# Fitting antibody loops to a Priestia minor capsid protein

How can an antibody cover a surface that mixes carboxylates, hydrophobic side chains and exposed backbone? Covering hydrocarbon is generally rewarded, but each polar group stripped of water needs a new partner. This site poses that problem across strands, loops and helices of a minor capsid protein from Priestia.

Target, possibly one domain of the protein: MSIQDFIKFLKSFVSTPLYPNAFPATAPKQSIMVEVGQGLGSRGSISDVTLTLTVRAEQMGKAESISKDVINKLDGLTDEPIGESGQIVLIKSQQLVPSYLGKSDSDNHYYMNNFRVLVND

Starting antibody Fv: VH: QVQLRESGPGLVKPSQTLSLTCTVSGDSNSKISPSWNWIRQRPGRGLEWIGYISRRGYTRYNPSLRSRIAISLETAKNQLSLRLSSVSAADTAIYYCARLVSYLSEEGFYSYFDFWGQGTLVTVSS VL: DIQMTQSPSSLSASVGDRVTITCRASHNVDDILNWYQQKPGKAPKLLIYAADRLQSGVPSRFSGSGSRTDFTLTISSLQPEDFAAYYCQQNLRYPRTFGQGTRLEIK

All structures and outcomes here are computational predictions, not experimental measurements. Numbering is sequential along each chain. H: and L: mark the antibody's heavy and light chains, and unprefixed residues belong to the target. Each mutant is built from and compared with the reference, the best design so far.

## H:L104Q and L:D30N

H:L104Q with L:D30N ranks worse. In the reference, H:L104 in CDR-H3 lies against L118, while L:D30 in CDR-L1 hydrogen-bonds to the side chain and backbone of S45. Glutamine makes a hydrophobic contact polar, and asparagine removes a charge. Either could matter, but the mutant cannot be placed reliably on the target.

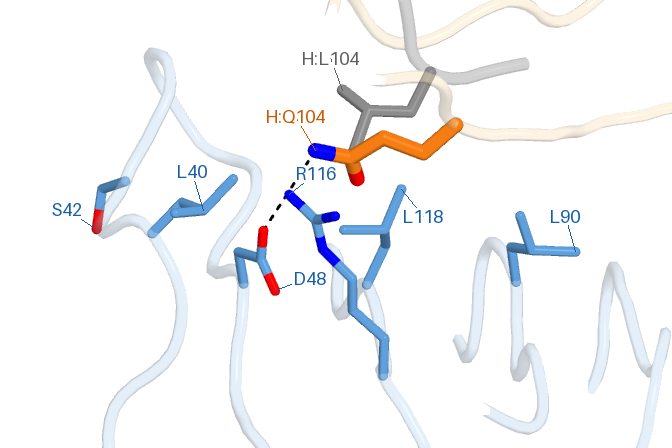
H:L104Q near target L90, R116 and L118, with the old side chain gray, the new one orange and target residues blue. Dashes in these pictures mark polar contacts in a single prediction; the discussion ignores those that don't recur across predictions.

## H:R60T and L:R96S

The calculation disfavors H:R60T with L:R96S. H:R60 in CDR-H2 only grazes the target, whereas L:R96 in CDR-L3 forms a salt bridge with D79. Serine cannot supply that charge, making it the likelier culprit, although the mutations are not separated and the mutant's pose is uncertain.

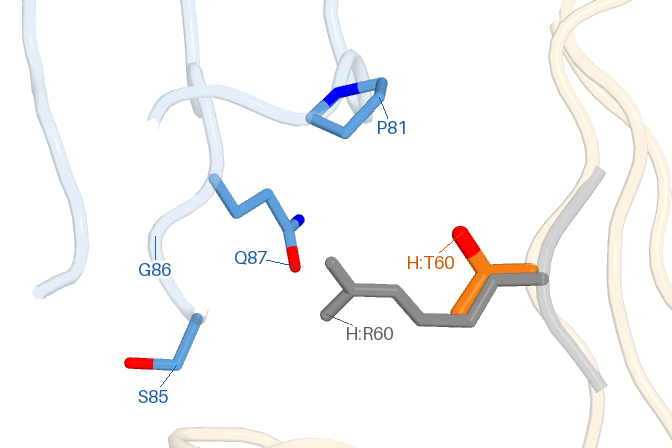
H:R60T laid onto the earlier design's pose, near target P81, S85, G86 and Q87.

## H:Y103R

H:Y103R is predicted to be helpful and is carried forward. The CDR-H3 tyrosine has no lasting target contact, and arginine merely brushes L90. Elsewhere, H:R56 trades a backbone hydrogen bond at K73 for one at S12, and H:S33 loses its bond to G76. These contacts do not explain the gain.

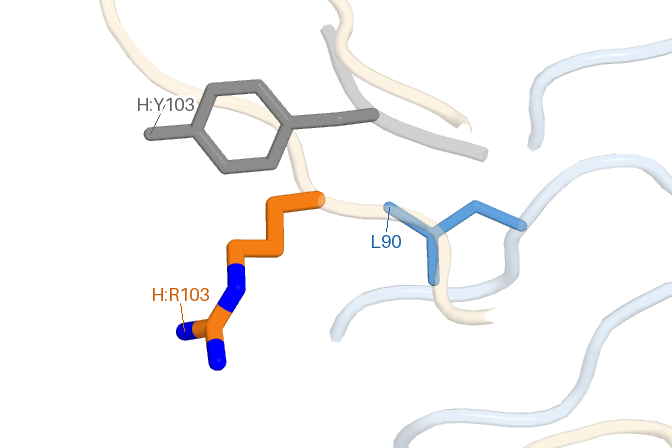
H:Y103R beside target L90.

## H:S105D

With H:S105D, the antibody is expected to be a stronger binder, and this mutant becomes the reference. The CDR-H3 serine skims R43, but aspartate makes no persistent contact, and H:L104 also loses touch with R43. Longer-range attraction to basic target residues might contribute, though no salt bridge appears.

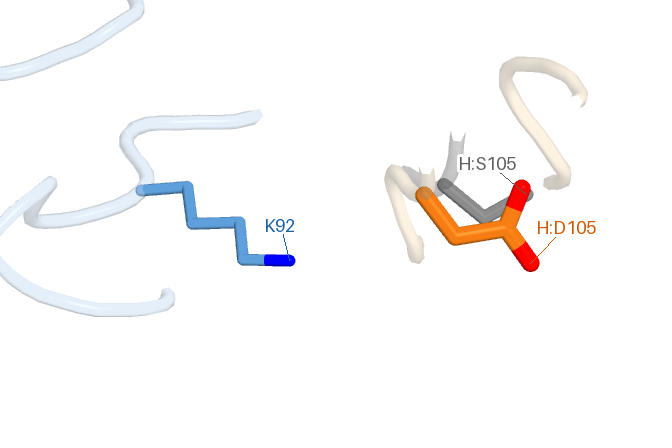
H:S105D with target K92.

## H:S102T and H:F109Y

H:S102T with H:F109Y, both in CDR-H3, leaves the ranking about the same. Threonine rests against V89 and L90 but lacks the serine's hydrogen bond to the V89 backbone. Tyrosine covers I46, V89 and L118 as phenylalanine does, suggesting that the ring does the work. Neither mutation is kept.

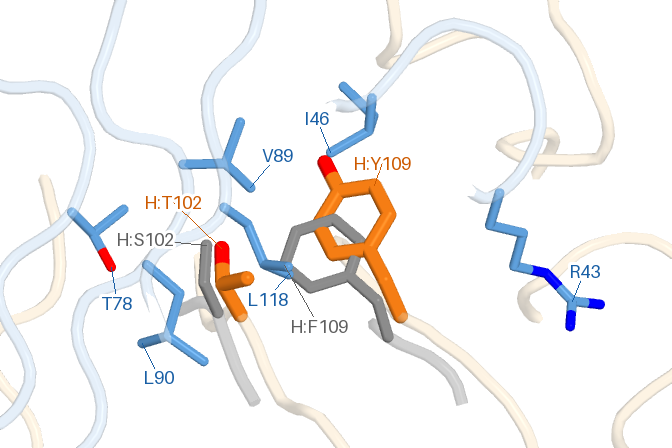
H:S102T and H:F109Y among target I46, V89, L90 and L118.

## H:S35A and L:Y94K

H:S35A with L:Y94K ranks far worse. Both original residues, in CDR-H1 and CDR-L3, hydrogen-bond to D79. Alanine cannot, while lysine forms a salt bridge with D79 and a hydrogen bond to Q87. Bonds from H:Y52 to Q87 and from H:S102 to V89 also disappear.

A new salt bridge thus guarantees nothing. Lysine may be costly to desolvate beside L:R96, or the missing serine hydroxyl may be responsible.

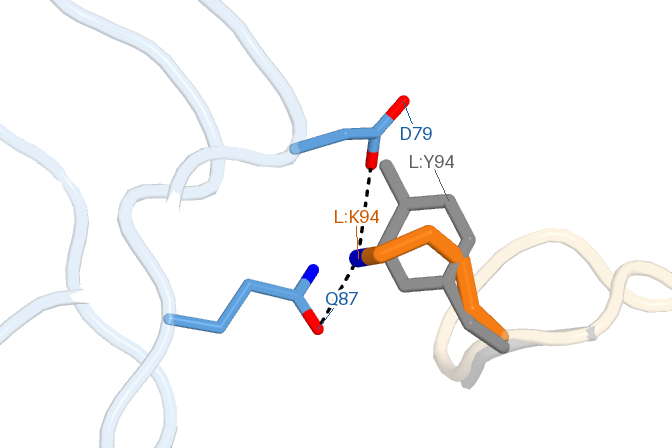
L:Y94K near target D79 and Q87, with the old binder laid onto the new pose.

## H:R60K

H:R60K is predicted to be harmless, but offers no gain and is not kept. Lysine preserves the charge and turns a glancing contact with Q87 into a hydrogen bond. At the edge of an interface, such a bond may be worth little more than the bond to water it replaces.

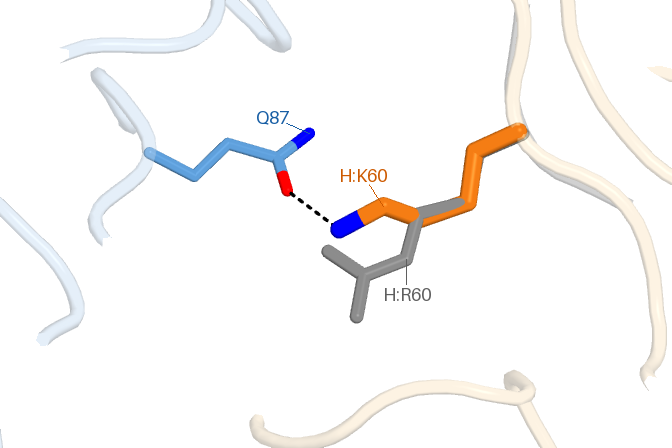
H:R60K beside target Q87.

## L:Y94T

The predicted effect of L:Y94T is roughly neutral, so the reference stands. Threonine gives up the tyrosine's hydrogen bond to D79 but bonds to Q87 through both side chain and backbone. The pose shifts: H:S35 and H:Y52 lose their bonds to D79, while H:R56 reaches N72 and H:Y58 meets F13. Gains and losses may cancel.

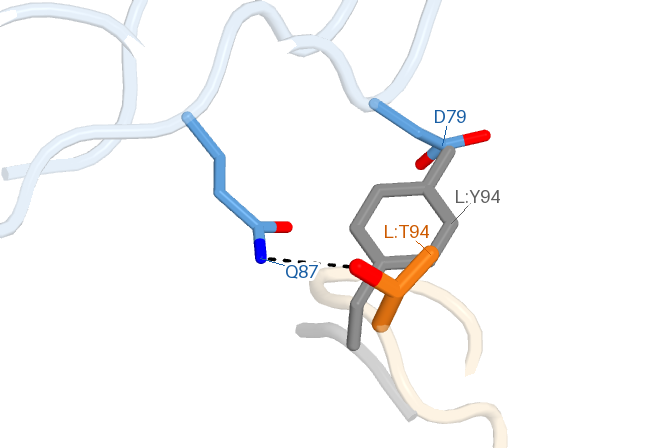
L:Y94T near target D79 and Q87, with the old binder laid onto the new pose.

## H:P34A and H:E106G

The calculation favors H:P34A with H:E106G, and both enter the reference. Neither original residue holds a steady contact. Alanine in CDR-H1 now brushes T78, and the glycine backbone in CDR-H3 hydrogen-bonds to R116. H:S33 regains its bond to G76 and contact with T78, although H:S102 lets go of V89 and L90. Both mutations free the backbone, which may help the loops settle.

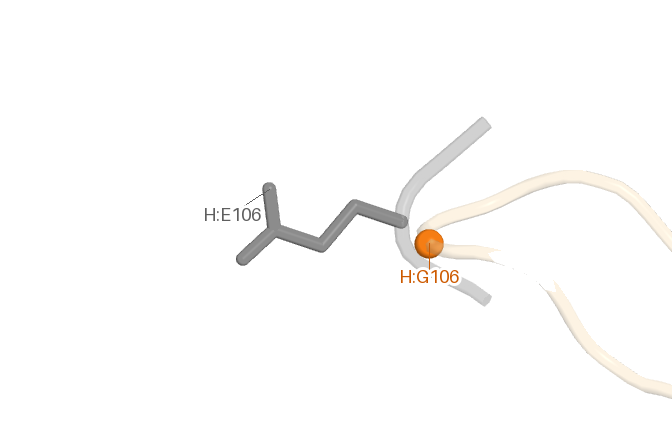
H:E106G, with no target residue close enough to be drawn.

## H:S33A and H:E107D

H:S33A with H:E107D ranks better and is kept. Alanine still sits against G76 and T78 without the serine's hydrogen bond, so a small side chain seems sufficient there. Aspartate in CDR-H3 retains the glutamate's backbone bond to R43. No new contact accounts for the improvement.

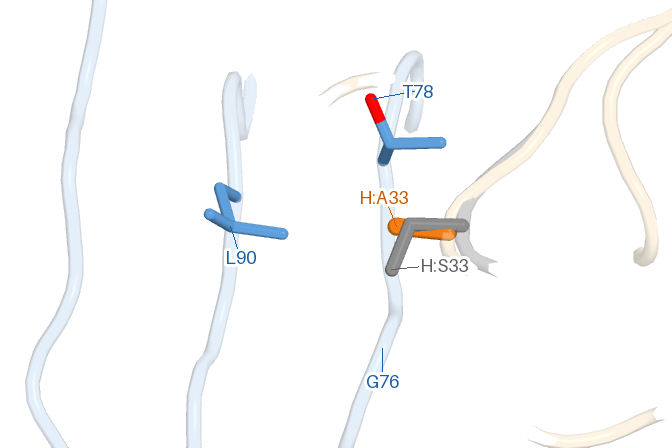
H:S33A near target G76, T78 and L90.

## H:R55K and L:D30Y

H:R55K with L:D30Y is expected to give a weaker binder. The CDR-H2 change preserves the charge and only light contact. Tyrosine, however, touches G44 and forfeits the aspartate's hydrogen bonds to S45. H:L104 gains contacts and H:D107 switches from R43 to R116, but L:L92 loses S45 and L:R93 loses N120.

Both mutants lacking L:D30 rank worse, suggesting that its compact carboxylate suits this loop, though each carries a second mutation.

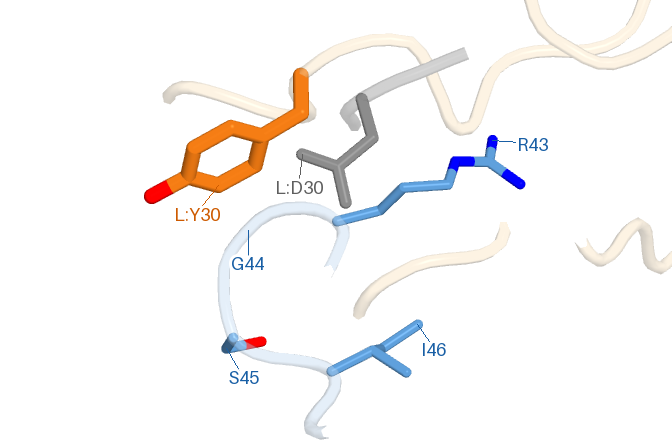
L:D30Y beside target R43, G44, S45 and I46.

## H:R60H and L:N28L

The predicted effect of H:R60H with L:N28L is negative. Histidine, like arginine, only skims Q87. In CDR-L1, leucine cannot reproduce the asparagine's hydrogen bond to S45 and finds no stable contact. This again suggests that S45 needs polar partners, although a cost from losing the H:R60 charge remains possible.

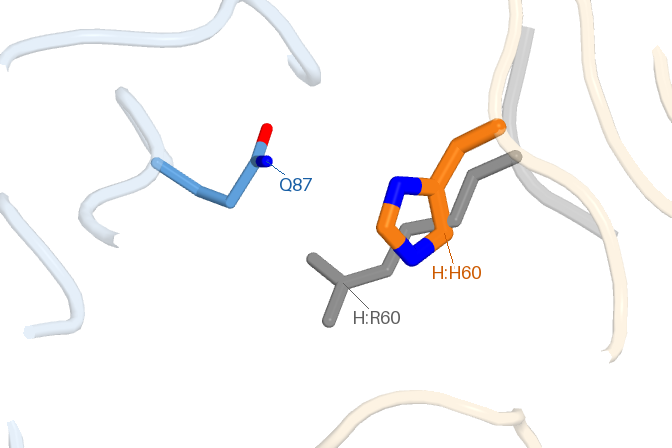
H:R60H beside target Q87.

## H:R103Y and L:Y94T

H:R103Y with L:Y94T is favored by the calculation and becomes the reference. The restored tyrosine grazes L90 just as arginine does. Threonine loses the bond to D79 and this time has no steady contact. Elsewhere, H:R55 bonds to the K73 backbone and H:L104 meets L90, while bonds from H:S102 to T78 and H:G106 to R116 vanish.

Earlier, arginine ranks above tyrosine at H:103, and L:Y94T alone is neutral. Their effects evidently depend on the surrounding sequence, and the local contacts do not explain this gain.

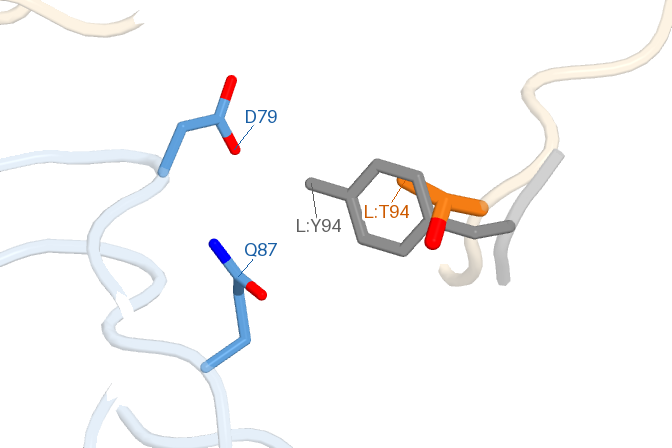
L:Y94T near target D79 and Q87.

## H:Y58F and L:I32L

H:Y58F with L:I32L ranks about level with the reference and is not adopted. Phenylalanine in CDR-H2 keeps the contact with P81, so the hydroxyl appears dispensable. Leucine in CDR-L1 sits more loosely against I46, and H:Y52 loses its bond to Q87, without an evident net cost.

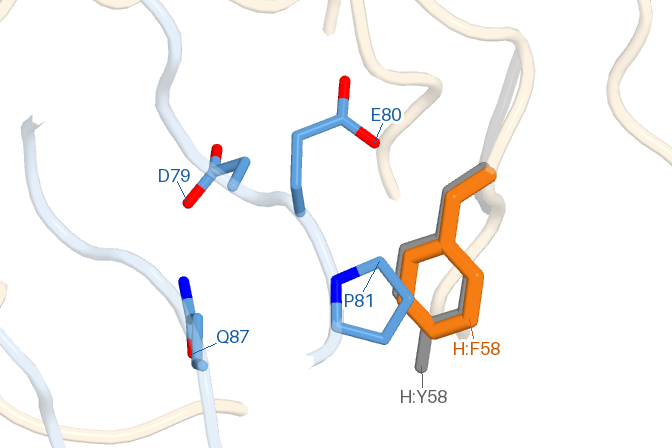
H:Y58F near target D79, E80, P81 and Q87.

## What the target asks of a binder

The best design carries H:S33A, H:P34A, H:S105D, H:E106G, H:E107D and L:Y94T. It ranks far better than the start, and its interface is predicted with confidence.

Final antibody Fv: VH: QVQLRESGPGLVKPSQTLSLTCTVSGDSNSKIAASWNWIRQRPGRGLEWIGYISRRGYTRYNPSLRSRIAISLETAKNQLSLRLSSVSAADTAIYYCARLVSYLDGDGFYSYFDFWGQGTLVTVSS VL: DIQMTQSPSSLSASVGDRVTITCRASHNVDDILNWYQQKPGKAPKLLIYAADRLQSGVPSRFSGSGSRTDFTLTISSLQPEDFAAYYCQQNLRTPRTFGQGTRLEIK

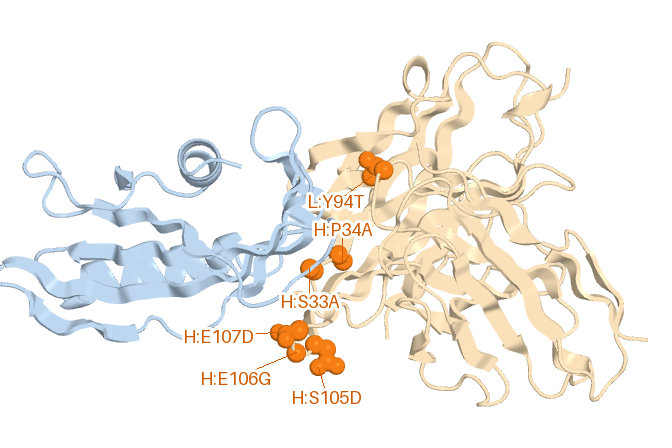
The final complex, with the target pale blue, the binder pale orange and side chains that differ from the start as orange spheres.

The predictions favor surrounding D79 with hydroxyl donors at H:S35 and H:Y52 and a positive charge at L:R96. Nearby, H:S54 bonds to E80, H:R55 reaches the backbone of K73 and D75, and H:R56 lies along F13 and L77. Across the site, S45 suits the short polar side chains of L:N28 and L:D30.

The hydrophobic patch of I46, V89, L90 and L118 takes an aromatic ring at H:109, flanked by aliphatic residues at H:104, L:32 and L:92. Another ring, at H:58, covers P81. Small residues at H:33, H:34 and H:106 and aspartates at H:105 and H:107 accompany predicted gains, though only H:S105D is tested alone.

The calculations caution against bulky or nonpolar replacements facing S45, a polar residue at H:104, removing the L:R96 charge, and exchanging the hydroxyls around D79 for alanine and lysine. Each warning rests on paired mutations, so the blame for any single one remains an inference.